# Side-chain swaps in a nanobody directed at a fungal LIM protein

A leucine in the last helical turn of the target lay at the heart of the site, where aromatic and aliphatic side chains of the starting nanobody (VHH) gathered around it. The target was a LIM zinc-binding domain-containing protein from leotiomyceta. All structures described here were computed models, and all binding outcomes were predictions rather than measurements.

Target sequence: MASESRNSHEDSAVPQKDSDQIQTPPPKFVVVKVFDSKRELTLHRLSSSTPFTCGRCNKDKTAKLVATYRNHWNDLRCNACYGELLLKD

Starting nanobody: QLQLVESGGGLVQAGGSLRLSCTASGSVSAMGWFRQGPGKEREFVASIWWYDGSTYYADSVKGRFTISRDNAKNTLYLQMNSLKSEDTAVYYCAARRFFSPPLLVIHWGKGTRVTVSS

Modelled complex:
């Protein structure tokens, strides 16, 4: 979203319900630990292995570790990609 | 100019072990290992966040390889156990310099060759 739109019911960019939902873990992600953020990535430990799709390698994963980019739960990284991204531009 | 000097590569039988080292000439925020096997693209192996020592591994090496560091010697290590023929590659040390945001350049060593024979 390049700019805020008050008329967009589907493309809400910021403080509307979509912004809050994106930064709040969906119910299937039961977070038990949050690690310090590194390079805008925040790693989380979950209570149980949880399926998700990594937004970088595009592979389906089932794991207890998952990272968010800029605190967005619709933009996830698996642990291997998280570690690789520490050494990328 | 950050320089990275790797050592420890060699020939080893399957099931064996090797330890790689990489010494950095200056301050780093992250270091890690990548490898390139014959006819393959370079792939991530493992990394360490320098400040807190947290470690991260590619799925293919988890449980067999251990990345570690010696902060006082500014040296990165990779302990490779239970080696397989598919681990044969040139292993490259990589580092991110410790600077504020404008310097996002990754520095690479020249590589050290690991050959795993059956």
């Amino acid at each position: 979203m390049a700019s805020e739109s008050r008329n967009s019911h589907e493309d809400s960019a910021v403080p509307q319900k979509d912004s809050d939902q994106i930064q709040t873990p969906p119910p299937k992600f039961v977070v038990v630990k949050v690690f310090d953020s590194k390079r805008e990535l925040t790693l989380h430990r979950l209570s149980s292995s949880t399926p998700f799709t990594c937004g970088r390698c595009n592979k389906d994963k089932t794991a207890k570790l998952v990272a968010t980019y800029r605190n967005h739960w619709n933009d996830l990284r698996c642990n291997a990609c998280y570690g690789e991204l520490l050494l990328k531009d | 100019q950050l320089q990275l000097v790797e050592s420890g590569g060699g020939l080893v039988q399957a099931g064996g072990s090797l330890r790689l080292s990489c010494t950095a000439s200056g301050s780093v925020s992250a270091m890690g290992w990548f490898r390139q096997g014959p006819g393959k693209e370079r792939e991530f192996v493992a990394s360490i966040w320098w400040y807190d020592g947290s470690t991260y591994y590619a799925d293919s090496v988890k449980g067999r390889f251990t990345i570690s560091r010696d902060n006082a010697k500014n040296t990165l290590y990779l302990q490779m156990n239970s080696l397989k023929s598919e681990d044969t590659a040139v292993y490259y040390c990589a580092a991110r310099r410790f600077f504020s945001p404008p310097l996002l350049v990754i520095h690479w060593g020249k590589g050290t060759r690991v050959t795993v024979s059956s």

Residues were numbered sequentially along each chain, not by an antibody scheme. Each swap was made on the running best and compared with it.

## Trial 1: S47Y

Carrying S47Y, the binder was predicted to attach far less firmly than the starting design. Binder Ser47, just before CDR2, had donated a hydrogen bond to the backbone of target Gly83. With tyrosine there, no reliable complex could be modelled. A glycine lets a partner approach a helix closely, so there was probably little room for a ring.

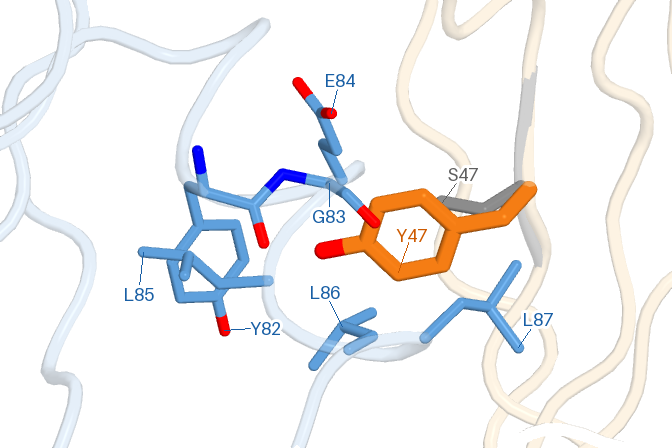
S47Y laid onto the earlier pose, with the old side chain in gray, the new one in orange and target residues Tyr82 to Leu87 in blue. Dashes in these pictures mark polar contacts in a single prediction; some don't hold up in repeat predictions, and the text doesn't count them.

## Trial 2: S54L

The S54L variant was expected to bind more avidly than the running best, and it was carried forward. In CDR2, Ser54 had only grazed target Lys38, whereas leucine packed against target Phe35. Binder Tyr56 also gained a contact with target Asn79. The longer, nonpolar side chain probably buried an aromatic surface that serine could not reach.

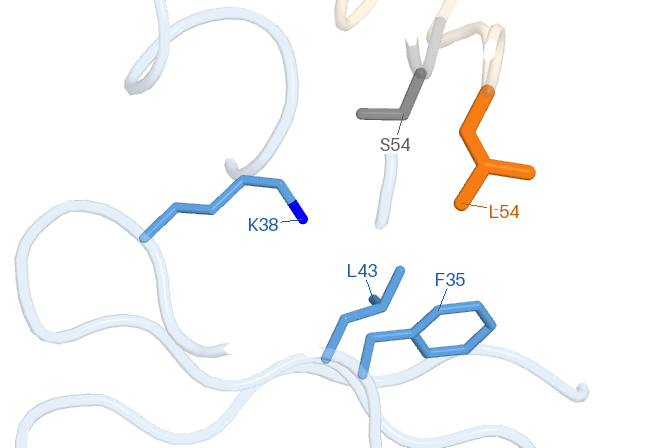
S54L beside target Phe35, Lys38 and Leu43.

## Trial 3: R96L

For the R96L variant, predicted affinity declined sharply, and the swap was dropped. Binder Arg96, in CDR3, had rested against target Arg39, bringing positive charges close together. Leucine removed that apparent repulsion, yet the variant found no convincing placement on the target. Arginine's reach and hydrogen-bonding capacity may have outweighed the cost of its neighbour.

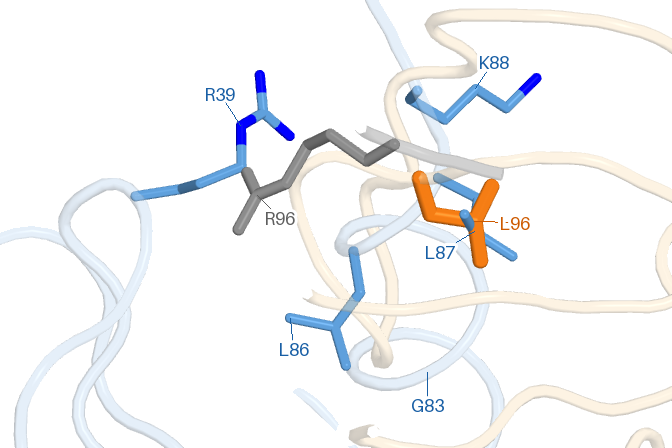
R96L laid onto the earlier pose, near target Arg39, Leu86, Leu87 and Lys88.

## Trial 4: I106T

With I106T, the binder was predicted to attach far more firmly, and this design became the running best. Ile106, late in CDR3, had packed against target Leu87 and Lys88. Threonine instead formed a hydrogen bond to the Leu87 backbone. Carbonyls at the end of a helix lack their usual partners, which probably made a hydroxyl useful here.

Elsewhere, binder Phe34 met target Lys88, and binder Asp59 formed a salt bridge with target Lys59. Binder Arg96 stopped packing against target Arg39 and gained a hydrogen bond to the backbone of target Leu85. These adjustments may have contributed to the gain.

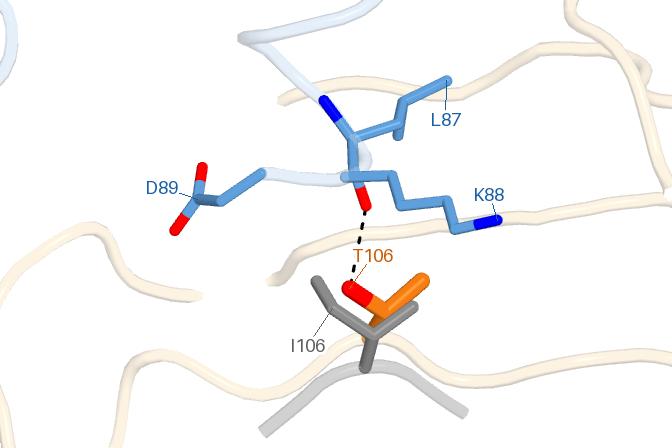
I106T beside target Leu87, Lys88 and Asp89.

## Trial 5: R96L

Made on the new background, the R96L variant was expected to bind much less avidly than the running best and was discarded. Although still near target Arg39, binder Arg96 now made hydrogen bonds to the target backbone at Leu85 and Leu86, lay against Leu86 and Leu87, and paired with Asp89. Leucine could supply none of the polar interactions, a plausible reason why no dependable complex emerged.

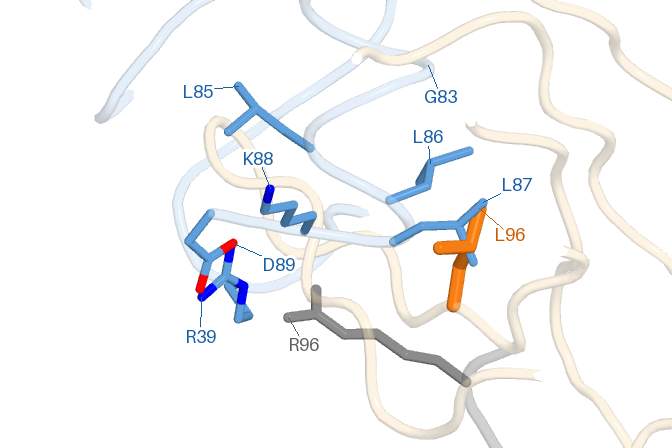
R96L laid onto the earlier pose, with target Arg39 and Leu85 to Asp89.

## Trial 6: S47Y

For S47Y, computed affinity again fell steeply, so serine stayed. Binder Ser47 by now touched target Leu87 as well as bonding to the Gly83 backbone, while the tyrosine variant had no well-defined binding mode. The swaps accepted in the meantime had apparently opened no space against the helix.

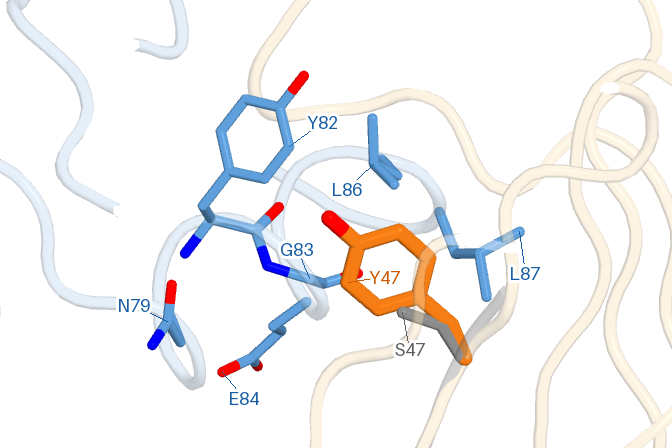
S47Y laid onto the earlier pose, facing target Asn79, Tyr82, Gly83 and Leu87.

## Trial 7: L104W

Carrying L104W, the binder was predicted to attach less firmly, and leucine was retained. Both side chains at this CDR3 position packed against target Arg39, so the indole found no new partner. Meanwhile, binder Trp108 lost its contact with target Lys88. Tryptophan can stack favourably with arginine, but here its bulk may have disturbed the seating of the loop.

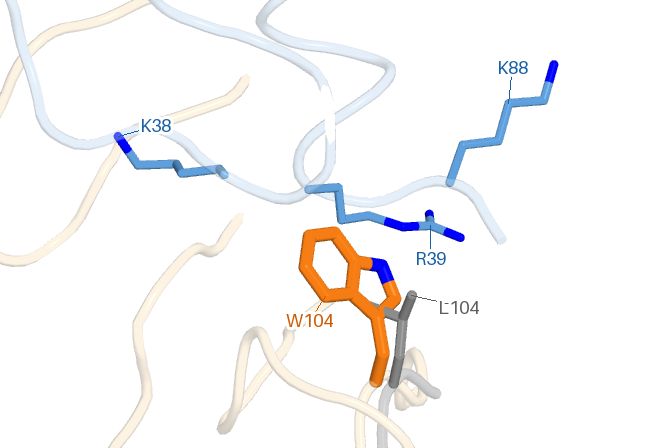
L104W near target Lys38, Arg39 and Lys88.

## Trial 8: M31T

The M31T variant was expected to bind far less avidly than the running best and was set aside. Met31, at the end of CDR1, had made only glancing contact with target Leu87, yet the variant could not be placed reliably. The contacts did not explain this result. This methionine usually points into a nanobody's core, so a short, branched replacement may have unsettled the binding face from beneath.

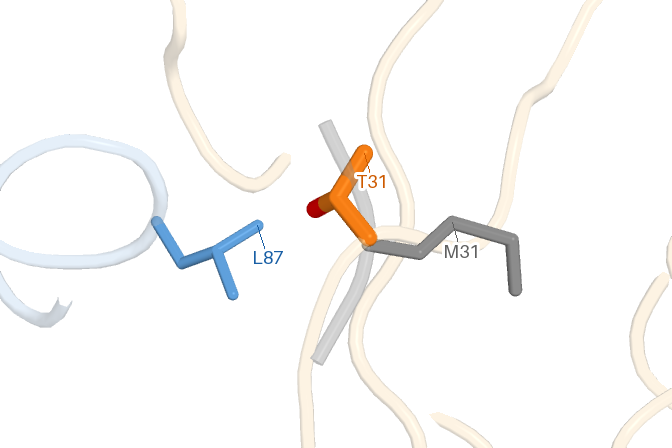
M31T laid onto the earlier pose, with target Leu87.

## Trial 9: W49D

For the W49D variant, predicted affinity improved, and the swap was kept. Trp49 in CDR2 had lain against target Lys38 and Leu86. Aspartate gave up that packing for a salt bridge with Lys38, and binder Phe99 gained a contact with the same lysine. The arrangement plausibly suited both parts of a lysine, offering a carboxylate to its charged tip and a ring to its aliphatic stem.

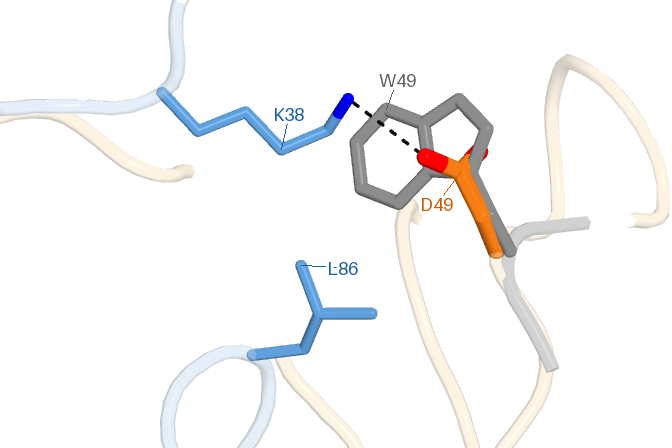
W49D beside target Lys38 and Leu86.

## Trial 10: Y56V

With Y56V, the binder was predicted to attach far less firmly, and the running best was unchanged. Tyr56, on the strand leaving CDR2, had stretched along the target helix over Asn79, Tyr82, Gly83 and Leu86. Valine reached only Asn79 and Tyr82.

The hydrogen bonds from binder Ser47 and Arg96 to the target backbone also disappeared, as did the salt bridge from binder Asp59 to target Lys59. A new contact between binder Leu54 and target Leu43 did not compensate. The spread of these losses suggested that the ring helped to align the helix on the binder.

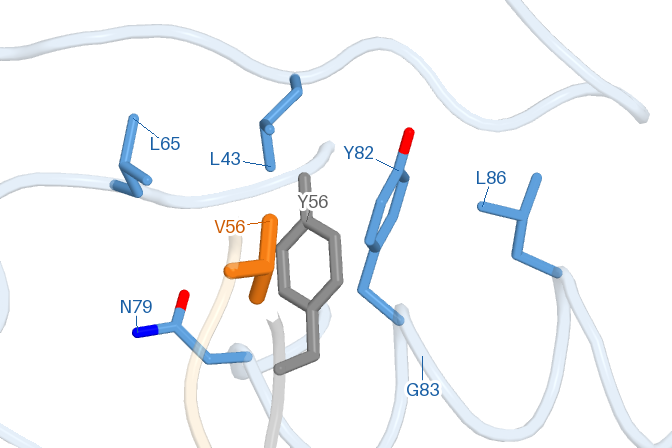
Y56V with target Leu43, Asn79, Tyr82, Gly83 and Leu86.

## Trial 11: R96F

The R96F variant was expected to bind much less avidly than the running best and was not adopted. Binder Arg96 had engaged the target through a hydrogen bond to the Leu85 backbone, packing with Leu87 and a salt bridge to Asp89. Phenylalanine yielded no trustworthy complex, which suggested that bulk could not replace charge and hydrogen-bond donors.

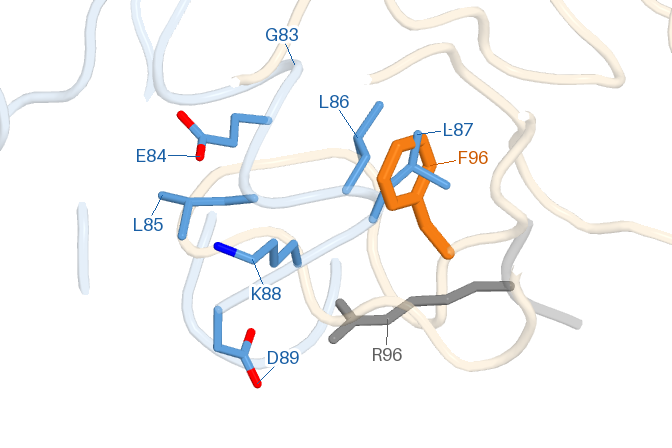
R96F laid onto the earlier pose, beside target Gly83 to Asp89.

## Trial 12: R96L

For R96L, now on the binder carrying Asp49, computed affinity again declined steeply, and arginine remained. The swap removed the group that had bonded to target Leu85 and Asp89, and the binder's position once more became uncertain. The same result on successive backgrounds implied that the preference for arginine did not depend on the accepted swaps.

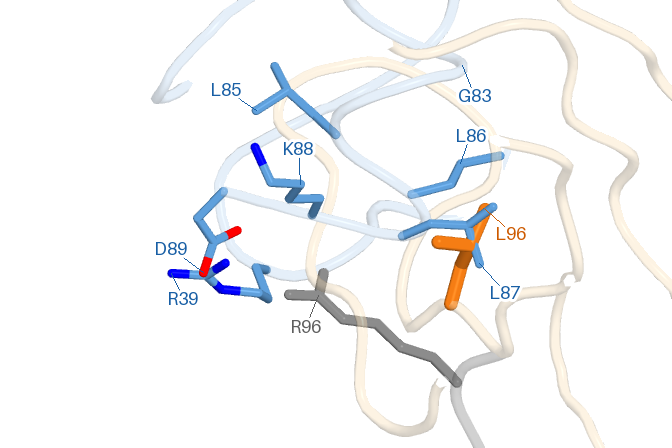
R96L laid onto the earlier pose, near target Arg39, Leu85, Leu87 and Asp89.

## Trial 13: G32Y

Carrying G32Y, the binder was predicted to attach far less firmly, and the swap was rejected. Gly32, on the strand following CDR1, had only brushed target Leu87, and the tyrosine variant settled into no credible pose. The absence of a side chain may have left space for that leucine, which a large ring would have filled.

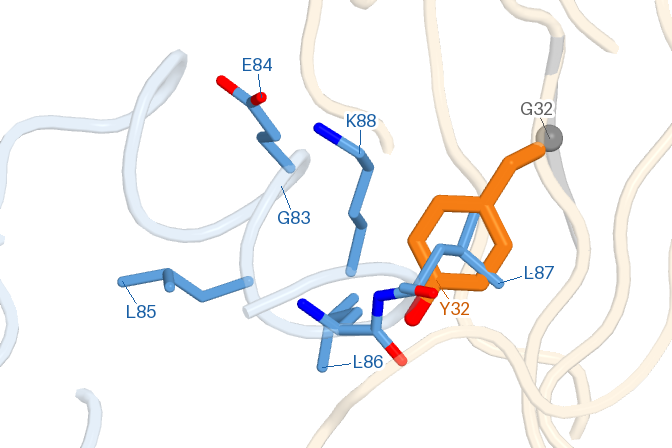
G32Y laid onto the earlier pose, facing target Gly83 to Lys88.

## Trial 14: D49L

The D49L variant was expected to bind far less avidly than the running best, so aspartate was kept. Leucine exchanged the salt bridge with target Lys38 for packing against Lys38 and Leu86, the partners of the original tryptophan. Binder Phe99 lost its contact with that lysine, binder Asp59 its salt bridge to target Lys59, and binder Arg96 its hydrogen bond to target Leu85. Nonpolar contact seemed a poor substitute for charge pairing here.

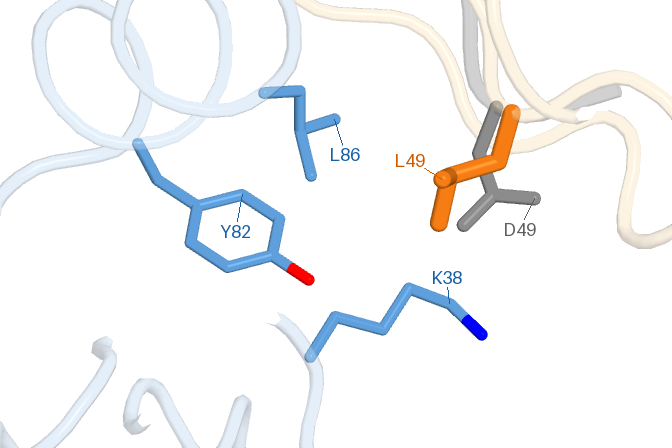
D49L beside target Lys38, Tyr82 and Leu86.

## Trial 15: D49N

For the D49N variant, predicted affinity dropped sharply, and the swap was not carried forward. Where aspartate had formed a salt bridge, asparagine scarcely reached target Lys38, and binder Trp108 also parted from target Lys88. Because asparagine is close to aspartate in size but neutral, this was the clearest sign that the negative charge mattered.

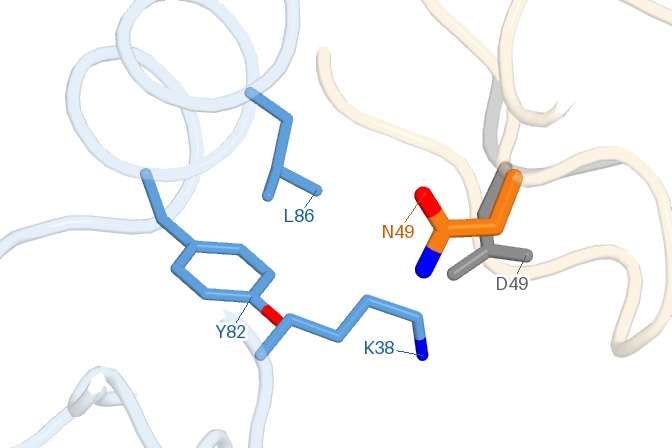
D49N beside target Lys38, Tyr82 and Leu86.

## Trial 16: G32A

With G32A, the binder was predicted to attach much less firmly, and glycine stayed. Binder Gly32 had lightly touched target Leu87, whereas alanine made no consistent target contact and the binder shifted position. Binder Phe34 and Trp108 both lost target Lys88, and binder Arg96 lost its hydrogen bond to target Leu85. Together with G32Y, this suggested that even a methyl group was too much for the close fit.

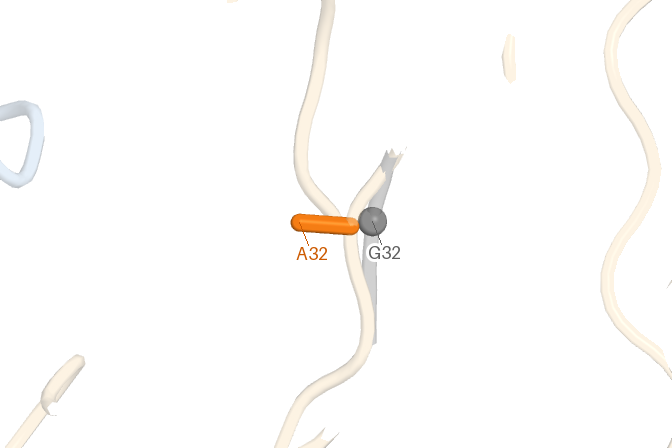
G32A with the old binder laid onto the new pose and no target residue close enough to be drawn.

## The final design

The best design overall came from trial 9 and combined S54L, I106T and W49D. It was predicted to bind far better than the starting nanobody, and its interface was modelled with confidence.

Final nanobody: QLQLVESGGGLVQAGGSLRLSCTASGSVSAMGWFRQGPGKEREFVASIDWYDGLTYYADSVKGRFTISRDNAKNTLYLQMNSLKSEDTAVYYCAARRFFSPPLLVTHWGKGTRVTVSS

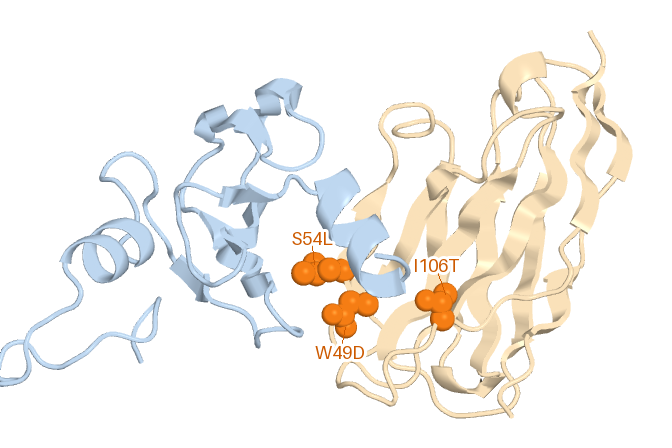
The whole final complex, with the target in pale blue, the binder in pale orange and the side chains changed by W49D, S54L and I106T as orange spheres.

## What the predictions favoured

Along the target's terminal helix, the predictions favoured small binder residues flanked by aromatic ones. Gly32 and Ser47 lay close to target Leu87, and the serine bonded to the target backbone at Gly83. Binder Tyr56 covered the helix from Asn79 to Leu86. Binder Phe34, Phe44 and Trp108 supplied further packing, although they were never varied.

At the end of the helix, the models preferred hydrogen-bond donors, with binder Thr106 and Arg96 engaging the target backbone and the arginine also pairing with target Asp89. Away from the helix, they favoured an acidic side chain at binder position 49, opposite target Lys38, and a nonpolar one at position 54, against target Phe35. Binder Asp59, also untested, paired with target Lys59 and Lys61.

The predictions argued against adding bulk at binder positions 32, 47 or 104, shortening Met31 or Tyr56, neutralising Asp49, or replacing Arg96 with a hydrophobic residue. Neither sparse contact with the target nor a nearby like charge was a dependable sign that a residue could be spared.